User: My target is subunit F of a V-type ATP synthase from Bacillota, and my binder is a nanobody.

Target: MVHKIGVIGDKDSILPFKILGFDVFYAEDAASVRIIIPKLAEDNYGIIYLTEQLGALIPETIKRYDEKITPAIILIPNHLGVLNIGKNRIQENVEKAVGKNIL

Starting nanobody: EVQLVESGGGLVQPGRSLTLSCAASGSISDNDIMGWYRQAPGKQRELVAAILGGRTDYADSVKGRFTISRDNAKNSIYLQMNSLRPEDTALYYCARTNYRDPSLSYWGQGTQVTVSS

Structure prediction before any mutation:
């Protein structure tokens, strides 16, 4: 069975995905994302890409969907603000490789 | 063209209640999120409550005190604001946004809510 793929985020961050032909869904706040995600699950979206900035606002929702087979919620960087979240993940991976963060 | 008209703002004492109304022209589609936003002086505009179909959600700061509702027959949404606090003082906007096409987003002019003794 083929599931649909959706991308949720602010206009500037998801524009490249729209140009590539993905289904895009615009949201800029936690409440909107929390009501869009269940709607997309009902519409047979199996994979939802979500900008990291919005994902950081809805940890309970992300945890709820981690327990389900679909939809899979996958975080992606946005054009600017998500760079700091991505850097933190890179720093955490480096710390695992070398032991611990002294600072 | 879609028009949004807010009403119901005013000056109220802390702890009291107020109901905001927003009348929309035109049909509301399954892709339209109706919402209430607010902006206090010197602060960023924030979403207060949103409704999409039968689903609602709220900002943490108002959860349990505010309720958004919809009356499809009147093409209107409402914000019931209970236990008002001085920090709820703001210009409140009704908005109709479309999560598939942001060019179909419309905003009202706003209605002032002032919570003060």
């Amino acid at each position: 069975m083929v599931h649909k793929i959706g991308v949720i985020g602010d206009k500037d961050s998801i524009l490249p995905f729209k140009i590539l032909g993905f289904d895009v869904f615009y949201a800029e706040d936690a409440a909107s994302v929390r009501i869009i995600i269940p709607k997309l699950a009902e519409d047979n979206y199996g994979i939802i890409y979500l900008t990291e900035q919005l994902g950081a606002l809805i940890p309970e929702t992300i945890k709820r969907y981690d327990e389900k087979i679909t939809p899979a919620i996958i975080l992606i960087p946005n054009h600017l603000g998500v760079l700091n979240i991505g850097k933190n993940r890179i720093q955490e991976n480096v710390e695992k490789a070398v032991g611990k963060n002294i600072l | 063209e879609v028009q949004l008209v807010e009403s119901g703002g005013g000056l109220v004492q802390p702890g009291r209640s107020l109901t905001l109304s927003c009348a929309a022209s035109g049909s509301i589609s399954d892709n339209d999120i109706m919402g209430w936003y607010r902006q206090a002086p010197g602060k960023q505009r924030e979403l207060v409550a949103a409704i999409l179909g039968g689903r609602t959600d709220y900002a943490d700061s108002v959860k349990g005190r505010f309720t958004i509702s919809r009356d499809n027959a009147k093409n209107s949404i409402y914000l019931q604001m209970n236990s008002l606090r001085p920090e709820d003082t703001a210009l409140y906007y009704c908005a109709r946004t479309n999560y598939r096409d942001p060019s179909l987003s419309y905003w009202g002019q706003g209605t002032q809510v002032t919570v003060s003794s």

Where do they meet?

Model: The modelled site spans a target helix, from A31 to E42, and the neighbouring strand, D23 to Y26, with target D29 on the loop between them. Numbering is sequential along each chain, not an antibody scheme. Every structure and outcome here is a prediction, with no experimental measurement behind it.

User: Take each round against the best design so far, beginning with the starting nanobody. Does L52I help or hurt?

Model: It is predicted to hurt. In the binder's CDR2, L52 rests against target I35, I36 and K39. With isoleucine, the binder cannot be placed reliably. The side chains are equal in size, so shape probably matters here.

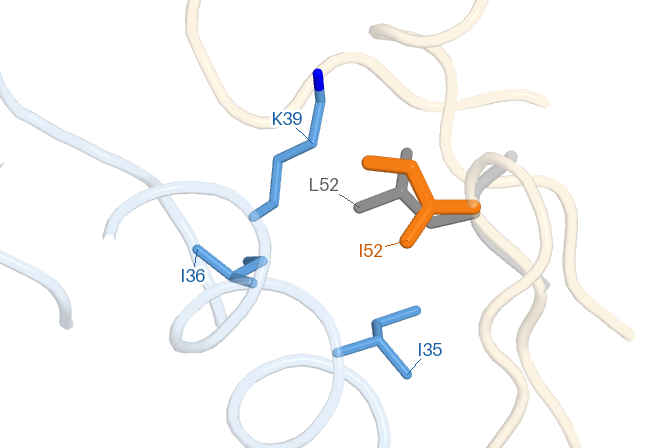
L52I beside target I35, I36 and K39, with the old side chain gray, the new one orange and target residues blue. Here and below, any dashes link polar atoms that lie close in one sampled model; some don't hold up in repeat predictions, and the text doesn't count them.

User: True or false: with R55F, the binder no longer binds as well.

Model: False; it is predicted to bind better. In CDR2, R55 touches target I35 and P38 and forms a salt bridge with E42. Phenylalanine gives up that bridge but lies against all of them and K39, suggesting that a flat ring suits this helix surface. Elsewhere, binder R100 gains a salt bridge to target D23, and binder Y58 loses its backbone hydrogen bond to target R34. R55F is carried forward.

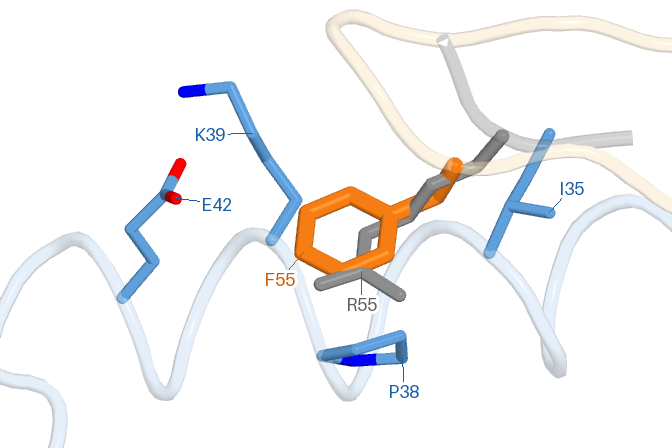
R55F beside target I35, P38, K39 and E42.

User: How does N31D+F55Y affect recognition of the target?

Model: Predicted recognition is essentially the same. Binder position 31, in CDR1, makes no steady contact either way. Tyrosine keeps the ring against target I35, P38 and K39 and hydrogen-bonds to E42, while the binder's R100 bridge to target D23 disappears. Neither mutation is kept.

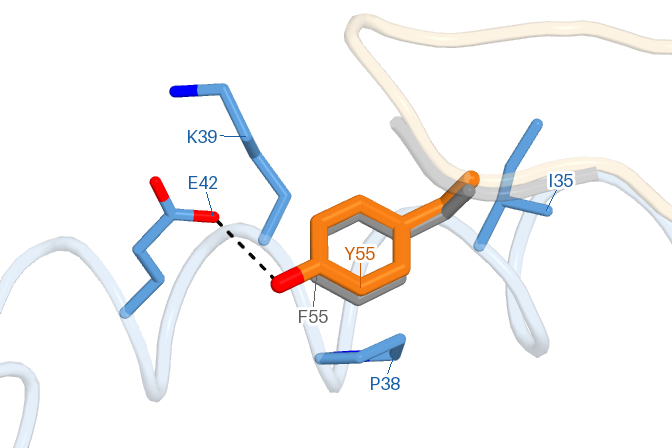
F55Y beside target I35, P38, K39 and E42.

User: Should D30E+Y99A be considered a downgrade?

Model: Yes, a predicted downgrade. CDR1 position 30 only grazes target K39 with either acid. In CDR3, alanine keeps Y99's contact with target F25 and its backbone hydrogen bond with Y26, but no longer reaches I36. That gap is a plausible cause, though the mutations are not separated.

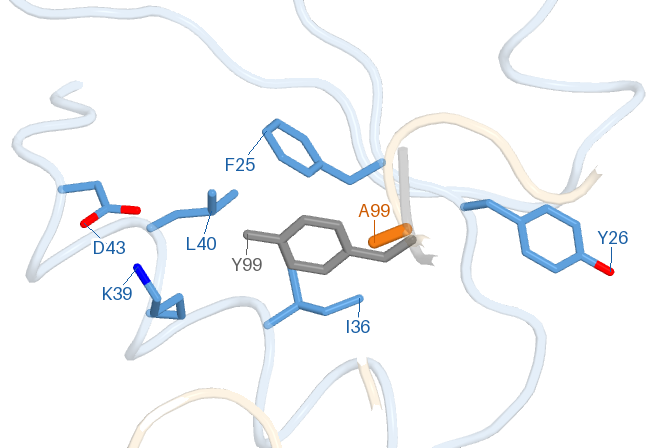
Y99A near target F25, Y26 and I36.

User: Does Y99N help or hurt?

Model: It hurts, by prediction. The backbone bond with target Y26 survives, but contact with F25 and I36 goes, as does binder R100's salt bridge. A small polar amide seems a poor partner for those hydrophobic side chains.

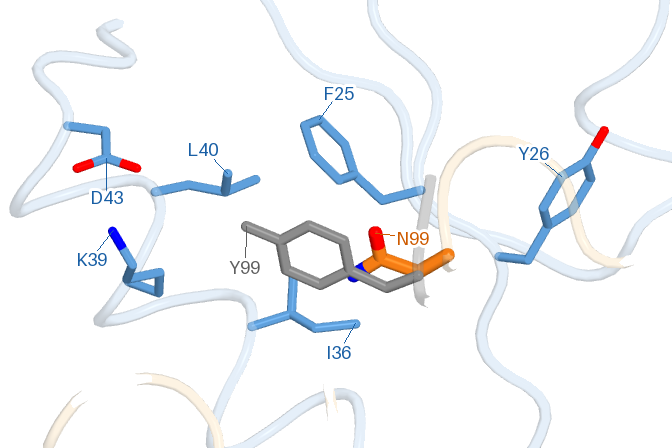
Y99N near target F25, Y26 and I36.

User: True or false: D30E+F55E binds less well than the best design so far.

Model: True, it is expected to bind far less well. Binder position 30 still just brushes target K39. Glutamate at 55 touches target I35 and P38, but loses K39 and puts a negative charge near E42. Repulsion and the missing ring probably both contribute, although D30E may share the blame.

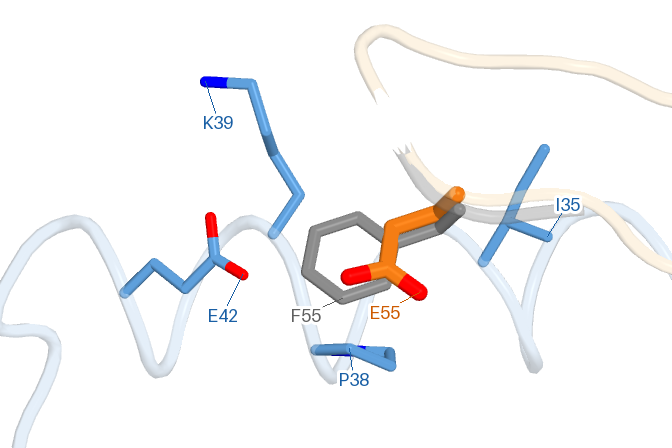
F55E beside target I35, P38, K39 and E42.

User: What does F55A+Y99F do to recognition?

Model: Modelled recognition suffers greatly. Alanine at 55 scarcely reaches target I35 and P38, whereas phenylalanine at 99 keeps tyrosine's contacts. Binder I33 also gains target I35, and binder D57 loses target A31. The lost ring at 55 is the likelier cause, but this pair cannot prove it.

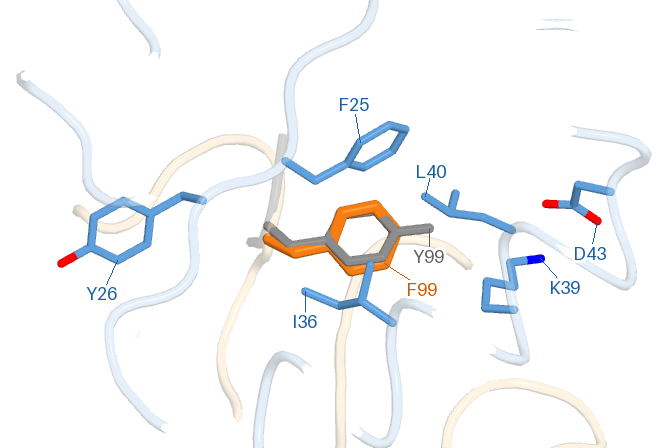
Y99F near target F25, Y26 and I36.

User: Is R100E a downgrade?

Model: Yes, according to the prediction. This CDR3 residue still lies against target F25, but the salt bridge to D23 is gone. Glutamate cannot pair with another acid, which likely explains the decline.

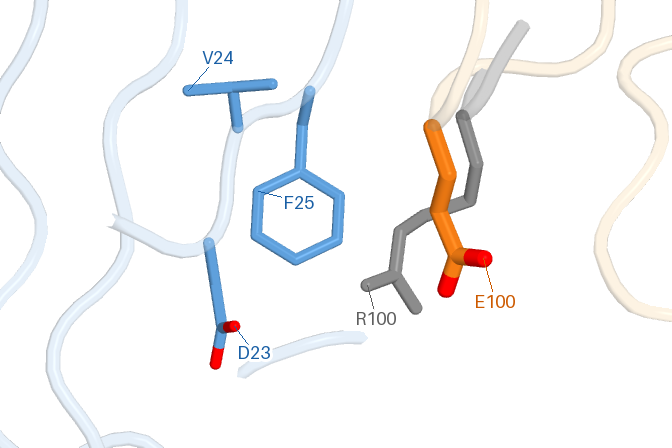
R100E beside target D23, V24 and F25.

User: Does L52Y+P102L help or hurt?

Model: It is predicted to hurt badly. Beforehand, binder L52 sits on the target helix and P102, in CDR3, on target Y26. The variant has no dependable placement, so contacts cannot explain the result. Tyrosine might crowd the helix, or losing proline might loosen the loop.

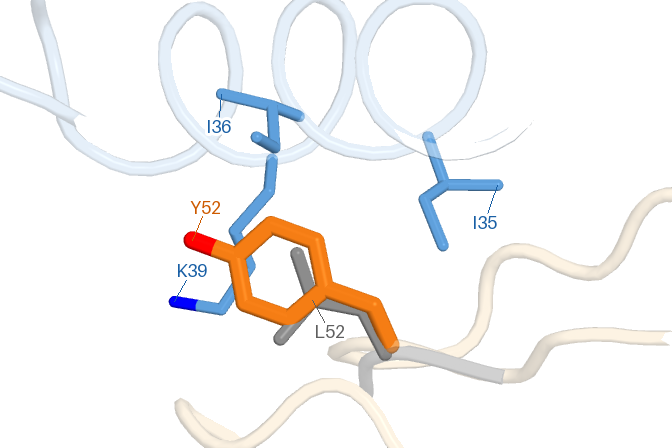
L52Y beside target I35, I36 and K39, with the variant laid onto the earlier design's pose.

User: True or false: A50Y+F55W weakens binding.

Model: True, and the computed drop is large. In CDR2, A50 lightly touches target I35, which binder F55 also contacts. Both mutations add bulk there, so crowding is plausible, but the variant's position on the target is too uncertain to assign a cause.

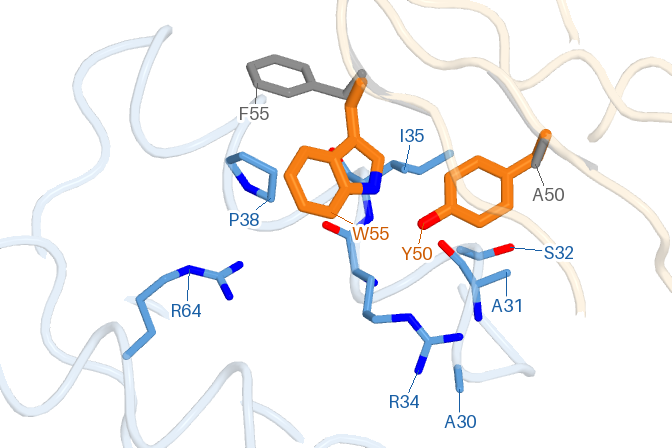
A50Y+F55W near target A31, R34, I35 and P38, with the variant overlaid on the earlier design's pose.

User: Help me understand the effect of I33Y on recognition.

Model: Recognition is predicted to suffer. In CDR1, I33 contacts target I36. Tyrosine trades that for contact with target S32 and I35, including a hydrogen bond to S32. The new polar bond apparently does not repay the lost hydrophobic fit.

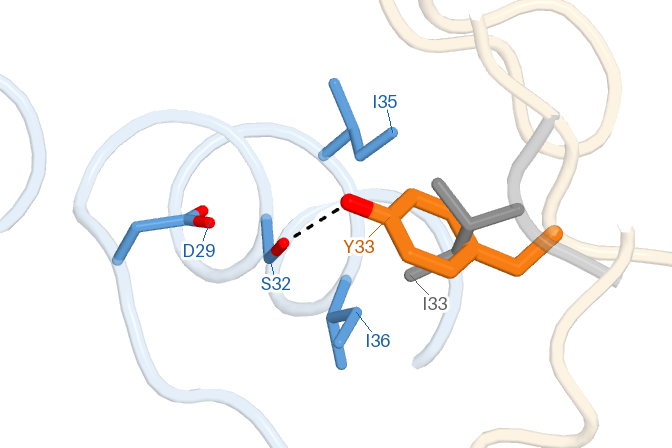
I33Y near target D29, S32, I35 and I36.

User: Would L52W count as a downgrade?

Model: Yes, a large predicted one. Leucine's fit against target I35, I36 and K39 gives way to a complex with no trustworthy arrangement. Tryptophan may be too big, but since isoleucine also fares worse, the spot seems to select for shape as well as size.

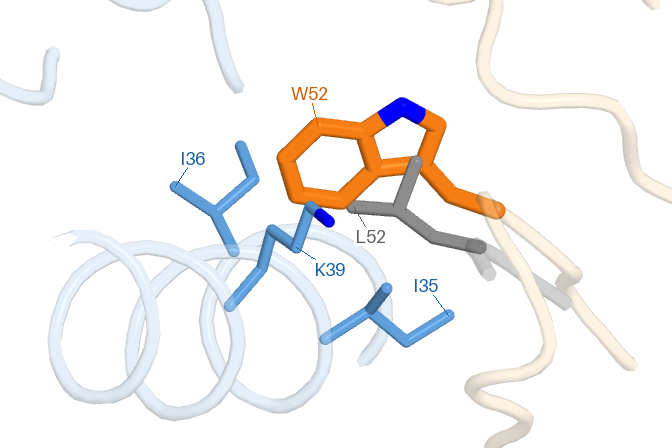
L52W beside target I35, I36 and K39.

User: Does Y99I help or hurt?

Model: It helps, in the prediction. Like tyrosine, isoleucine touches target F25 and I36 and keeps the backbone bond with Y26. Binder I33 now also meets target S32 and I35, although binder R100 loses its bridge to target D23. A compact hydrophobic side chain may let the neighbouring loops settle better. Y99I is kept alongside R55F.

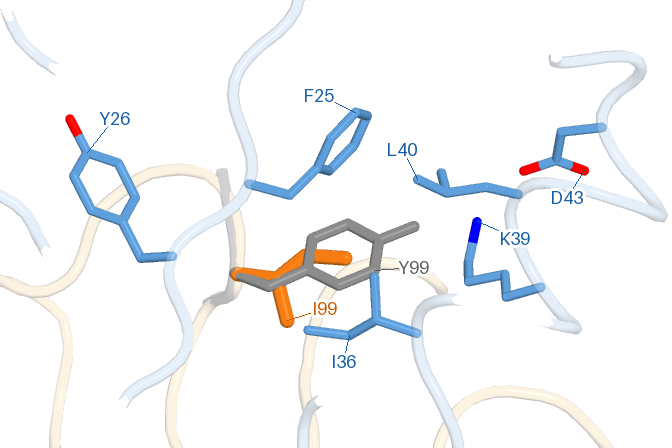
Y99I near target F25, Y26 and I36.

User: True or false: with G54R+T97R, binding falls below the best design so far.

Model: False; predicted binding improves. Neither G54 in CDR2 nor T97 in CDR3 makes a lasting contact. Now R54 forms a salt bridge with target E42, while R97 forms one with target D29 and hydrogen-bonds to S32. Binder R100 regains target D23, and binder P102 meets target K11. Long, positive side chains appear to suit these acids, though neither mutation can be credited alone. Both are carried forward.

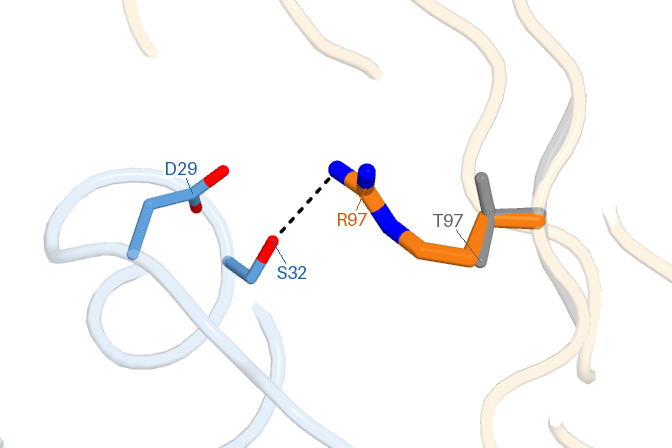
T97R beside target D29 and S32.

User: How does recognition respond to R97T+R100P?

Model: It suffers sharply in the prediction. Threonine at 97 touches target Y26 but gives up D29 and S32. Proline at 100 loses arginine's bridge to target D23, hydrogen bond to the V24 backbone and contact with F25. Its new backbone bond to target K18, and a bridge from binder D30 to target K39, evidently do not compensate. The lost charge pairs are the probable cause.

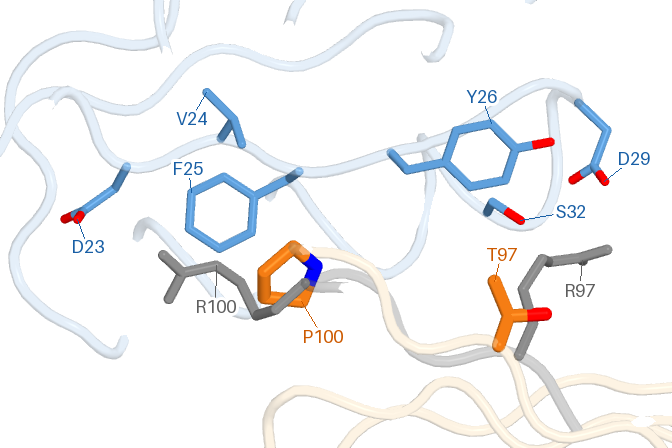
R97T+R100P near target D23, V24, F25, Y26, D29 and S32.

User: Is F55Y alone a downgrade from the best design so far?

Model: No, it is predicted to be essentially a lateral move. The ring still covers target I35, P38 and K39, and a hydrogen bond replaces the packing against E42, with no apparent net gain. F55 stays.

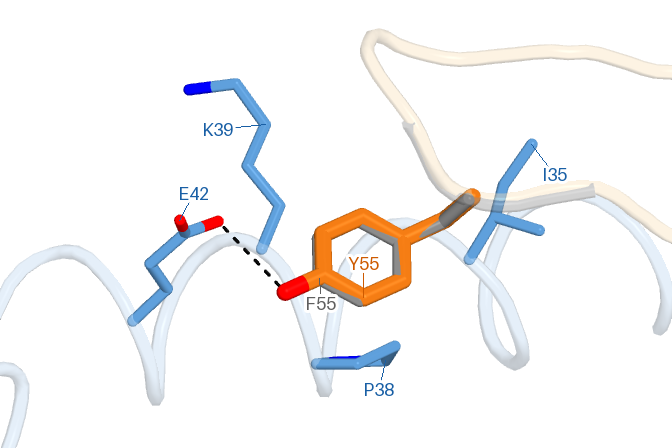
F55Y beside target I35, P38, K39 and E42.

User: Which design ranks highest overall?

Model: The one carrying G54R+R55F+T97R+Y99I, which has a confidently modelled interface and is predicted to bind far better than the starting nanobody.

Its sequence: EVQLVESGGGLVQPGRSLTLSCAASGSISDNDIMGWYRQAPGKQRELVAAILGRFTDYADSVKGRFTISRDNAKNSIYLQMNSLRPEDTALYYCARRNIRDPSLSYWGQGTQVTVSS

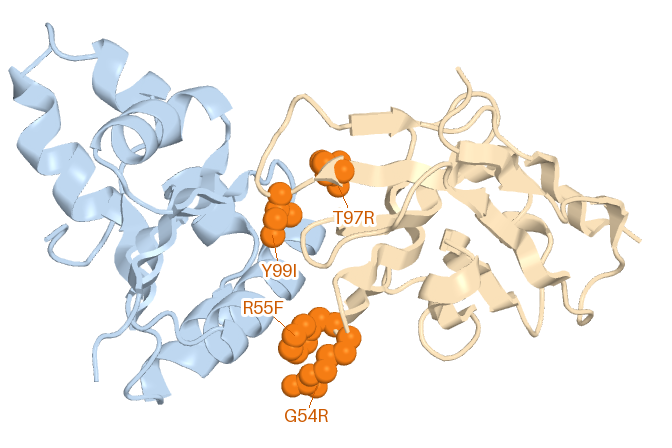
The whole final complex, with the target pale blue, the binder pale orange and side chains that differ from the start as orange spheres.

User: What does this target want from a binder?

Model: The predictions favor a closely fitted hydrophobic centre. Against the target helix around I35, I36 and P38, that means isoleucine at binder position 33, leucine at 52, and phenylalanine or tyrosine at 55. Isoleucine at binder position 99 spans target F25 and I36 while its backbone pairs with Y26, which binder P102 also touches.

Around that centre, they favor complementary charges: binder R54, R97 and R100 face target E42, D29 and D23 respectively, and binder D57 faces target R34.

On the binder, they argue against replacing L52, tyrosine at 33, a small or small polar residue at 99, and an acid at 100. Paired mutations also suggest, less directly, avoiding alanine or glutamate at 55, extra bulk at both 50 and 55, and removal of the CDR3 arginines at 97 and 100.